# Nanobody design against a DUF7662 domain-containing protein

The target is a DUF7662 domain-containing protein from Chloroflexota.

Target sequence: MLMAKYRPLAKFLEDSARTEGTVILSFAQIEDVTGTALPASARAYRSWWGNDSYHVQAVAWRAAGWRVFKVDMGRQVVTFIRAS

Starting nanobody, numbered sequentially rather than by an antibody scheme: QVQLQESGGGLVQAGGSLRLSCAASGRTYDTELMAWFRQTPGKEREFVAAIDADDTSTLYADSVKGRLTISRGNAKNTVSLQMNVLKPDDTAVYYCAAIGLYGGKQKDYWGQGTQVTVSS

Predicted structure:
Amino acid sequence: MLMAKYRPLAKFLEDSARTEGTVILSFAQIEDVTGTALPASARAYRSWWGNDSYHVQAVAWRAAGWRVFKVDMGRQVVTFIRAS
Amino acid sequence: QVQLQESGGGLVQAGGSLRLSCAASGRTYDTELMAWFRQTPGKEREFVAAIDADDTSTLYADSVKGRLTISRGNAKNTVSLQMNVLKPDDTAVYYCAAIGLYGGKQKDYWGQGTQVTVSS
């Protein structure tokens, strides 16, 4: 359940790591990658995008070696940086 | 088009310091962040530090936290990397990058790199 929802995003980031150090995605692009809508909290709260280990979505991108650098809630754009 | 020029590399003894600078010119207003990456021969380019184009938000690789500091330079569109307590493992070519979103499409611009060599 937890990792399955965001596993496609982790896979996308793992694949991007071969050629990219930074990936900028819109919320819509993330939904396309995961095949499911983002929860209302992702659209309402900047903290949902935090890199904390208790966020299941953050566990996914951190396991892929990436961190969220910033989220622009108004433009609905997330910047990921390959940190490891 | 964004052009990037790194400077400040050189040879330094372990424990020493260097300050790298990177000046961006051209179409810089669409830049989301500026960053430093580094590369040693035979290895993939690795992330070092990033700073937001418009504010002071930063992110560091774990291997450099507390020793390296990214900041904006005095001139517009300039970033610096203060490198303290340098180790031989920090030896690499350091690349400045400007990453932007142009018409909804990501474009990355890279400098030519500056060599940092840390002798034991």
């Amino acid at each position: 359940m937890l990792m399955a929802k965001y596993r496609p995003l982790a896979k996308f980031l793992e694949d991007s790591a071969r050629t990219e150090g930074t990936v900028i995605l819109s919320f819509a692009q993330i939904e396309d990658v995961t095949g499911t809508a983002l929860p209302a909290s992702a659209r309402a709260y900047r903290s949902w995008w935090g890199n904390d280990s208790y966020h299941v979505q953050a566990v996914a991108w951190r396991a892929a070696g990436w961190r969220v650098f910033k989220v622009d809630m108004g433009r609905q754009v997330v910047t990921f940086i390959r940190a490891s | 088009q964004v052009q990037l020029q790194e400077s400040g590399g050189g040879l330094v003894q372990a424990g020493g310091s260097l300050r790298l600078s990177c000046a961006a010119s051209g179409r810089t207003y669409d830049t989301e962040l500026m960053a430093w990456f580094r590369q040693t021969p035979g290895k993939e380019r690795e992330f070092v530090a990033a700073i937001d184009a418009d504010d002071t938000s930063t992110l560091y690789a774990d291997s450099v936290k507390g020793r390296l500091t990214i900041s904006r330079g005095n001139a517009k569109n300039t970033v610096s990397l203060q490198m303290n307590v340098l180790k031989p493992d920090d030896t690499a070519v350091y690349y400045c990058a400007a990453i932007g979103l142009y018409g909804g499409k990501q474009k990355d611009y890279w400098g030519q790199g500056t060599q940092v060599t840390v002798s034991s």

All structures and effects on binding described here are computational predictions, and none has been measured.

## 1. What does G104L do in CDR3?

The template, meaning the best design so far, is at first the starting nanobody. Its G104 has no lasting contact with the target. With leucine there, the mutant ranks far worse and is set aside.

No reliable binding pose emerges. Glycine can adopt backbone angles that leucine disfavors, so the loop may need that freedom or simply lack room for a side chain.

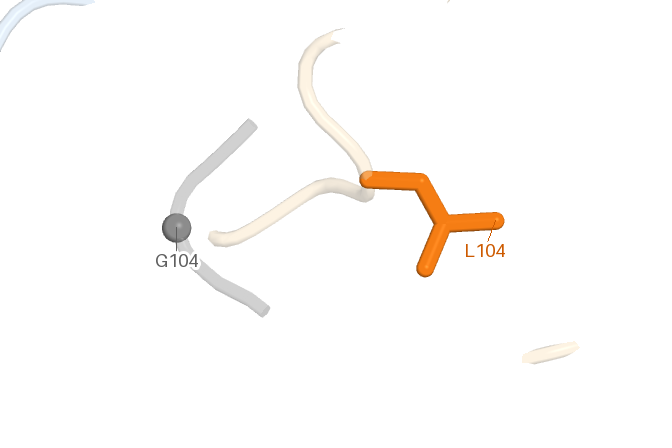
G104L overlaid on the template's pose, with the old side chain gray and the new one orange; target residues, blue in these close-ups, are too distant to appear here. Here and below, any dashes link polar atoms that lie close in one sampled model; the text counts only contacts that most of the models share.

## 2. How does L101P affect the design?

L101, in the binder's CDR3, rests against the target's I24. The proline mutant ranks far worse, and the template keeps its leucine.

The complex cannot be modelled with confidence. Proline restricts the backbone and has a short reach, so it probably bends the loop or gives up the hydrophobic contact with I24.

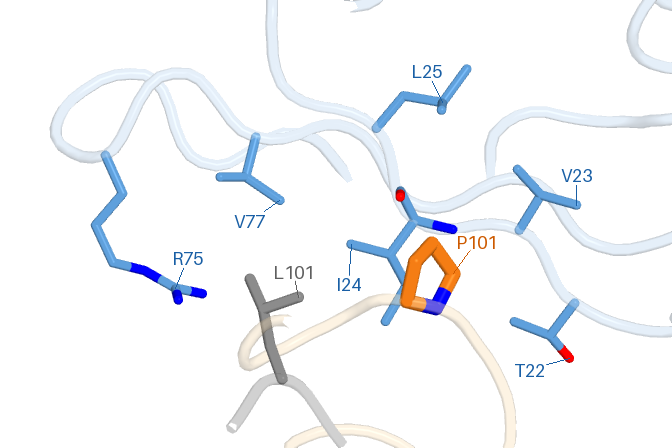
L101P overlaid on the template's pose, near target residues T22, V23, I24, L25, R75 and V77.

## 3. What happens with G103R/G104L?

Neither of these neighboring CDR3 glycines touches the target consistently. Replacing both gives a mutant that ranks far worse, and it is dropped.

Again there is no dependable pose. G104L has this effect by itself, so the pair says little about the arginine, except that it does not rescue the leucine.

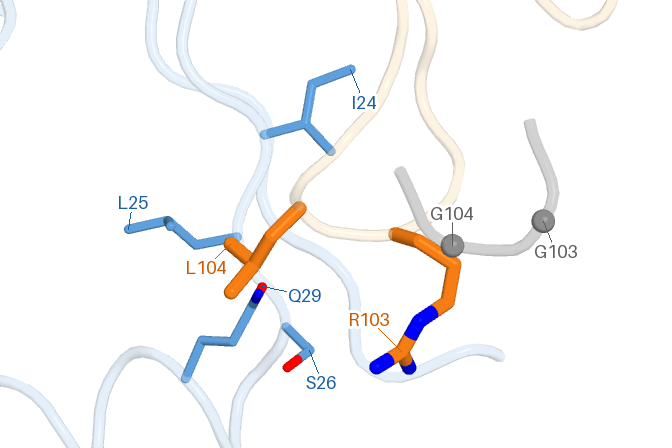
G103R/G104L overlaid on the template's pose, with target residues I24, L25, S26 and Q29.

## 4. What does S57T do in CDR2?

The binder's S57 only grazes the target's F69. With threonine, the mutant ranks better and becomes the template.

T57 now packs against F69. Threonine keeps serine's hydroxyl and adds a methyl group, which likely supplies just enough nonpolar surface to meet the aromatic ring.

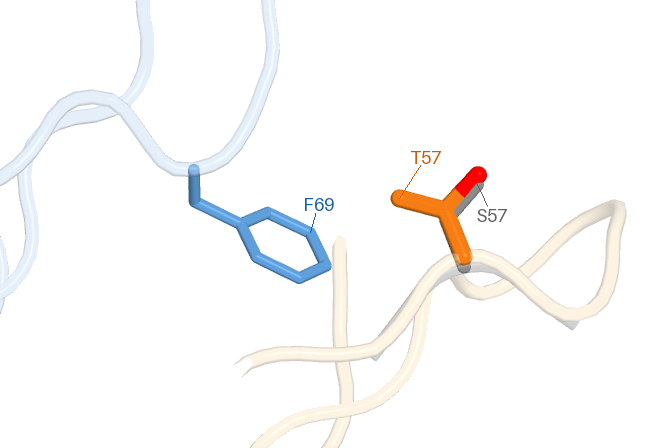
S57T beside the target's F69.

## 5. How does G103R fare alone?

G103 in CDR3 makes no stable contact with the target, and this time G104 is left in place. The mutant ranks worse, so the glycine stays.

R103 finds no steady partner either, and contacts do not explain the decline. The loop may lose useful flexibility while gaining nothing from the added charge.

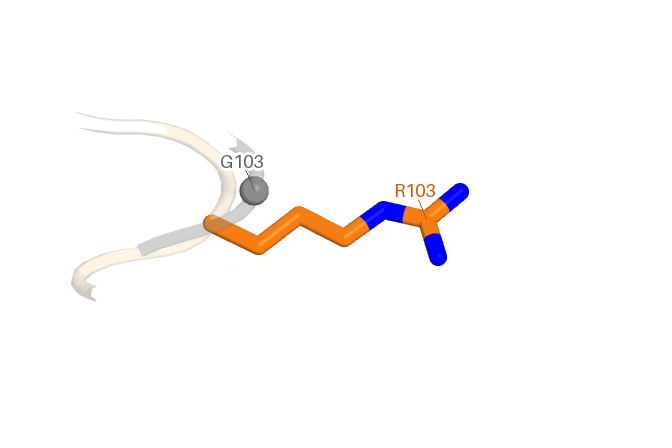
G103R, with no target residue near enough to be drawn.

## 6. What follows from A53G?

A53 sits in the binder's CDR2 without a persistent target contact. Trimmed to glycine, it yields a mutant that ranks worse and is not kept.

G53 does not engage the target either, so any explanation is indirect. Glycine may loosen the loop next to D52, which in the starting design meets the target's F69 and K70.

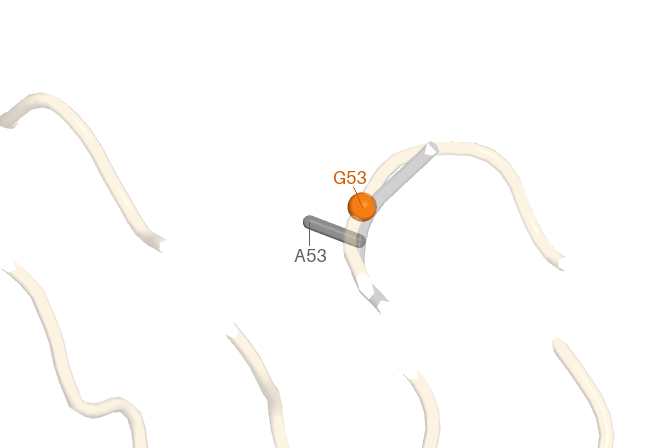
A53G, with no target residue in drawing range.

## 7. What does L33P do in CDR1?

The binder's L33 lies against F69, T79 and I81 on the target's strands. This mutant ranks far worse, leaving the template unchanged.

No trustworthy pose is found. Leucine suits this largely nonpolar patch, whereas proline probably cannot span it. Proline also removes a backbone NH and may distort the end of CDR1.

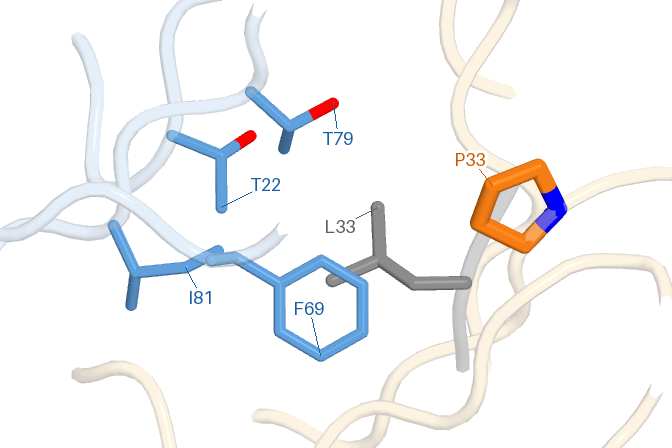
L33P with target residues T22, F69, T79 and I81.

## 8. How does G100T affect the design?

G100, in the binder's CDR3, just brushes the target's I24. The threonine mutant ranks better and takes over as the template, carrying S57T with it.

T100 has no consistent target contact, so new packing does not account for the gain. Its branched side chain may steady the backbone between the binder's I99 and L101, both of which touch I24.

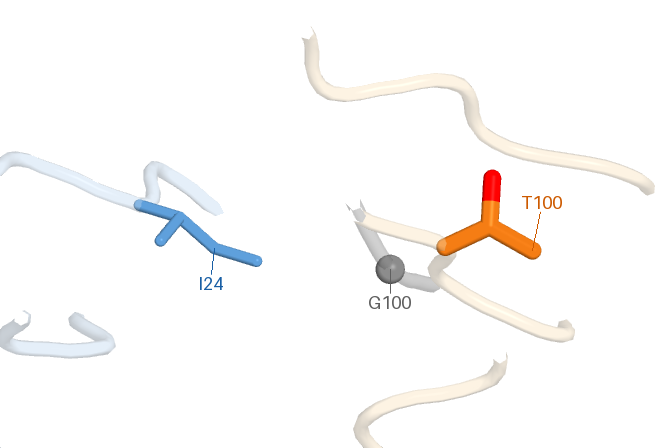
G100T near the target's I24.

## 9. What happens with L59I/I99N?

L59 in CDR2 contacts the target's R67, F69 and I81, while I99 in CDR3 sits against its T22 and I24. The double mutant ranks far worse, and neither substitution is carried forward.

It has no reliable pose. Isoleucine moves the branch point at 59 closer to the backbone, and asparagine puts a polar amide at 99 in place of hydrocarbon. Either could spoil the packing, and this mutant cannot separate them.

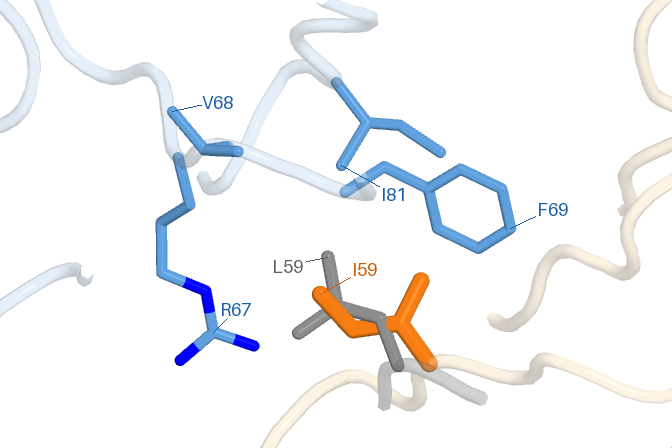
The L59I substitution with target residues R67, V68, F69 and I81.

## 10. How does I99H fare?

Here the only change is at the binder's I99, which packs against the target's T22 and I24. Histidine makes the mutant rank far worse, so I99 remains.

H99 still touches both residues, and the binder's D108 gains a hydrogen bond to the backbone of the target's G21. However, the binder's E32 loses its salt bridge to R75, its L33 leaves T79, and its F37 leaves G21. A flat, polar ring probably fits differently from isoleucine and shifts the whole binder.

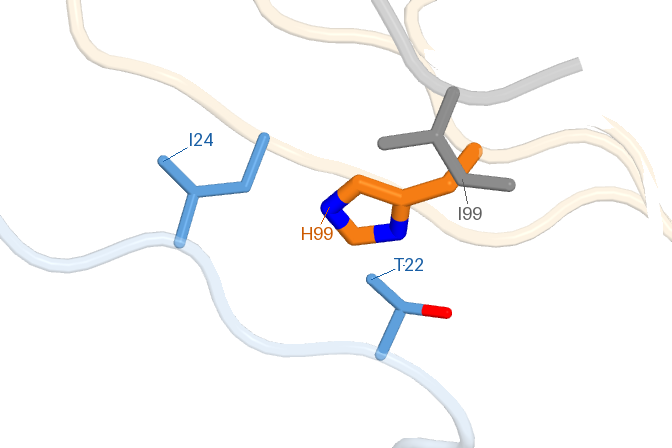
I99H with the target's T22 and I24.

## 11. What does D108N do in CDR3?

The binder's D108 lies close to the target's E20, and both are negatively charged. The neutral asparagine mutant ranks worse and is discarded.

N108 does form a hydrogen bond to E20, so the visible contacts do not explain the result. The aspartate may help organize the base of CDR3, and repulsion may cost little if water screens the charges.

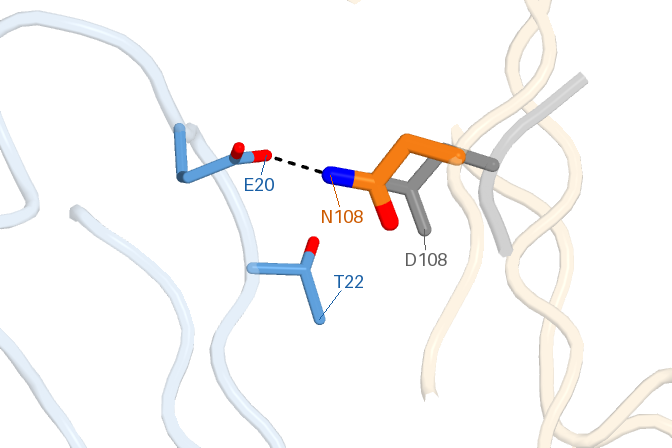
D108N with the target's E20 and T22.

## 12. How does A53G fare alongside T100?

The template has gained G100T since A53G was first tried, and A53 in CDR2 still has no lasting target contact. This mutant ranks about the same, and the alanine is retained.

G53 makes no steady contact, but the binder's D55 forms a salt bridge with the target's K70. That might offset the cost of a looser loop. The effect of a substitution can apparently depend on the rest of the sequence.

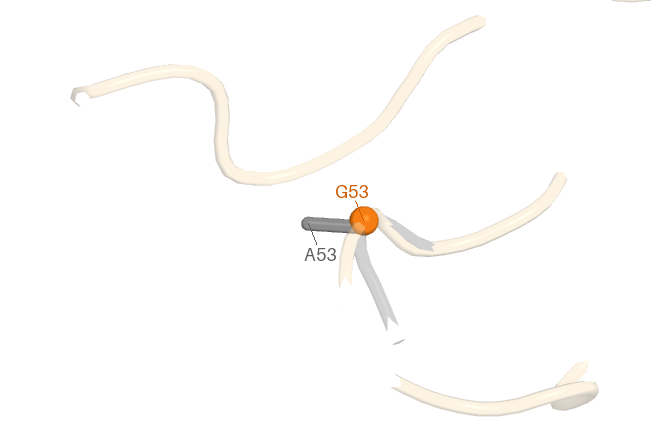
A53G in the T100 template, with no target residue close enough to show.

## 13. What happens with E32D/L59F?

E32 in CDR1 touches the target's I24 and forms a salt bridge with its R75. L59 in CDR2 lies against the target's R67, F69 and I81. Together the substitutions rank far worse, and the template stands.

The pose becomes uncertain. Aspartate keeps the charge but may be too short to reach R75, while phenylalanine may crowd the space that leucine fills. Neither is tested alone, so the cause remains open.

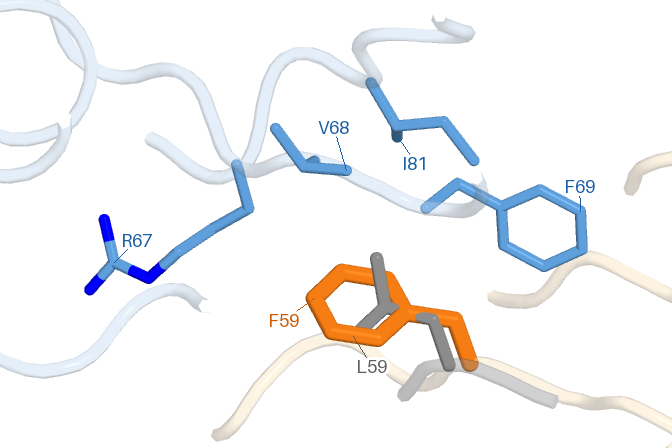
The L59F substitution with target residues R67, V68, F69 and I81.

## 14. What follows from D30H/D55G?

D30 in CDR1 and D55 in CDR2 have no regular target contacts in the template. The mutant ranks better, and both substitutions join S57T and G100T in the new template.

H30 and G55 also lack steady contacts, leaving the gain unexplained at the interface. Removing negative charge might ease repulsion within the binder's acidic loops, or glycine might suit the CDR2 turn. Neither substitution can be credited separately.

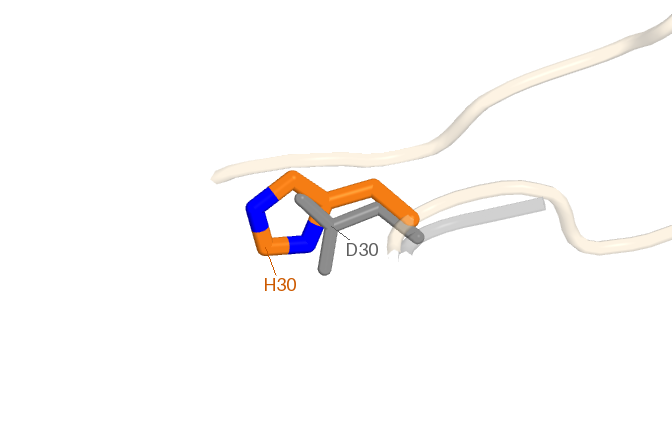
The D30H substitution, with no target residue near enough to appear.

## 15. What does I99Q do in CDR3?

In the current template, the binder's I99 still rests on the target's T22 and I24. With glutamine, the mutant ranks far worse and is not adopted.

Q99 keeps both contacts and adds a hydrogen bond to T22. Elsewhere, the binder's L33 trades T79 for T22, and its F47 reaches A83, while its E32 and D52 stop packing against I24 and K70, respectively. As with histidine, the interface rearranges, suggesting that isoleucine's shape matters more than an added hydrogen bond.

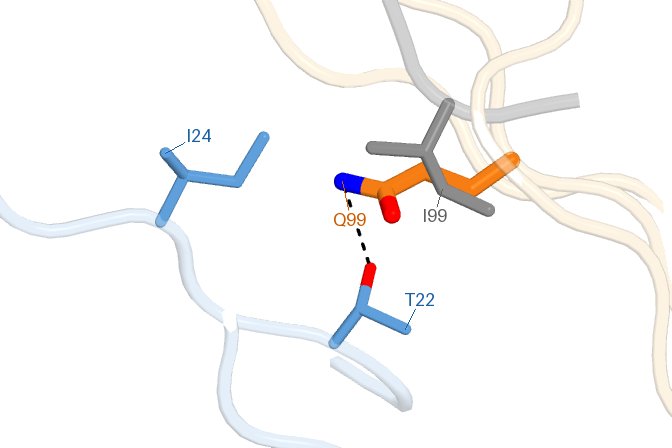
I99Q with the target's T22 and I24.

## 16. What happens with I99Y/D108Y?

Both positions are in CDR3, with I99 against the target's T22 and I24, and D108 near its like-charged E20. The double tyrosine mutant ranks far worse, so both original residues stay.

Y99 still meets T22 and I24, Y108 packs against G21 and T22, and the binder's F47 gains contact with A83. But the binder's E32 loses both I24 and R75, and its L33 again leaves T79. The bulky rings may push CDR1 out of position. The pattern resembles the single substitutions at 99, although Y108 could contribute.

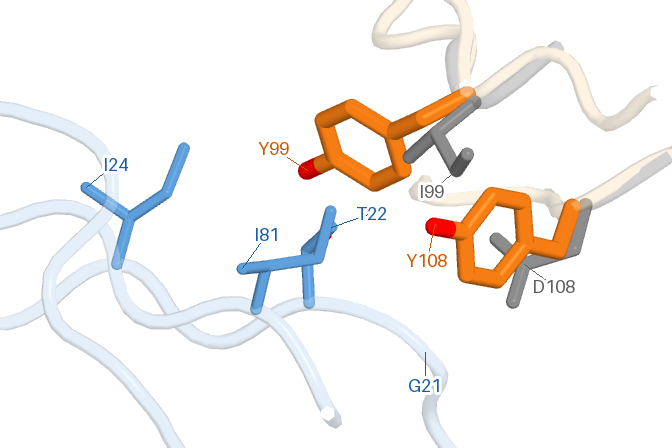
I99Y/D108Y with the template overlaid on the mutant's pose, showing target residues G21, T22, I24 and I81.

## 17. How does K105I affect the design?

K105 in the binder's CDR3 has no sustained contact with the target. The isoleucine mutant ranks about level with the template, which is kept.

I105 makes no steady contact either. Exchanging a charged side chain for a hydrophobic one probably matters little because this position does not engage the target.

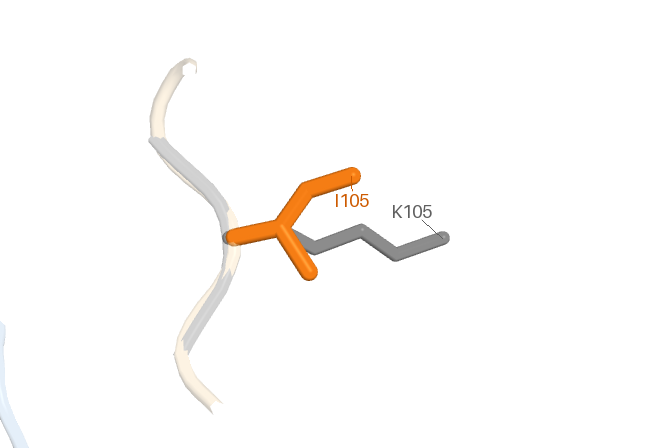
K105I, with no target residue in drawing range.

## 18. What does L101W do in CDR3?

The binder's L101 lies against the target's I24. With tryptophan, the ranking is essentially unchanged, and the template keeps leucine.

W101 reaches I24, L25 and V77, and the backbone of the binder's G104 gains a hydrogen bond to the target's Q29. There seems to be room for a large hydrophobic group here, but the extra contacts bring no clear predicted benefit.

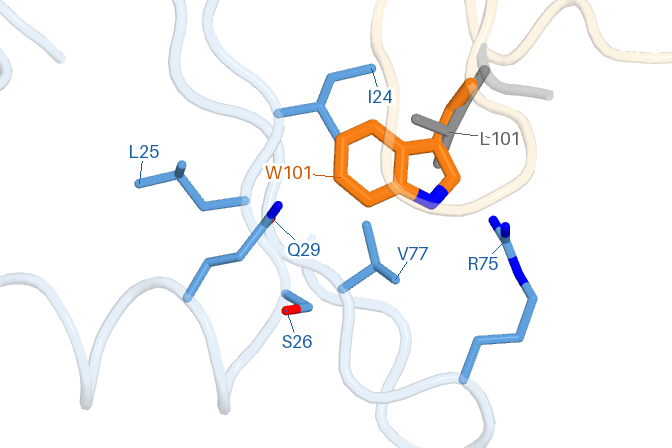
L101W with target residues I24, L25, S26, Q29, R75 and V77.

## The resulting design and what the target wants

The best design carries D30H/D55G/S57T/G100T. It ranks far better than the starting nanobody, and its interface is predicted with confidence.

Its sequence is: QVQLQESGGGLVQAGGSLRLSCAASGRTYHTELMAWFRQTPGKEREFVAAIDADGTTTLYADSVKGRLTISRGNAKNTVSLQMNVLKPDDTAVYYCAAITLYGGKQKDYWGQGTQVTVSS

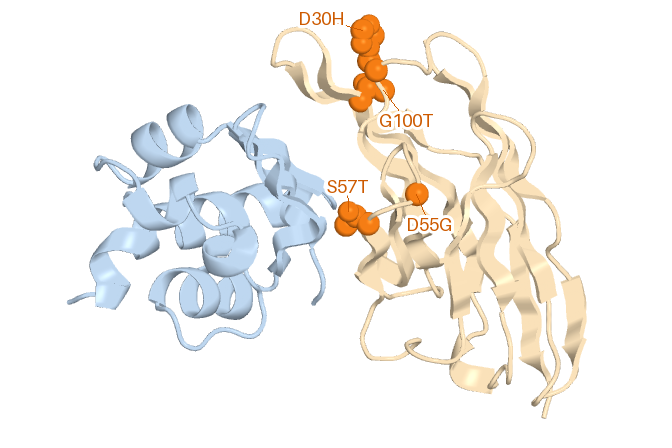
The whole final complex, with the target pale blue, the binder pale orange and the side chains that differ from the start as orange spheres.

The predictions favor hydrophobic cover for two patches on the target's strands. Around the target's F69, T79 and I81, the binder supplies L33, F47, A50, T57 and L59. Threonine is preferred to serine at 57. Leucine is the cautious choice at 59, where alternatives are tested only in pairs.

Along the target's T22, V23 and I24, the binder uses I99, L101 and Q106, the last hydrogen bonding to the backbone of T22 and I24. Position 99 appears to need a compact, branched, nonpolar side chain, since every mutant with a polar or aromatic replacement ranks far worse. Position 101 accepts either leucine or tryptophan.

The target's basic residues meet acidic partners in the model. The binder's E32 pairs with R75, D52 with K70, D62 with R67 and E44 with R82. The last two belong to the framework, as does F37, which rests on the target's G21. These contacts are not tested individually.

Away from direct contact, the predictions favor threonine at binder position 100, the H30/G55 pair, and keeping G103, G104 and D108. They argue against proline at 33 or 101, and against any new contact that comes at the cost of the existing fit of E32, L33 and I99.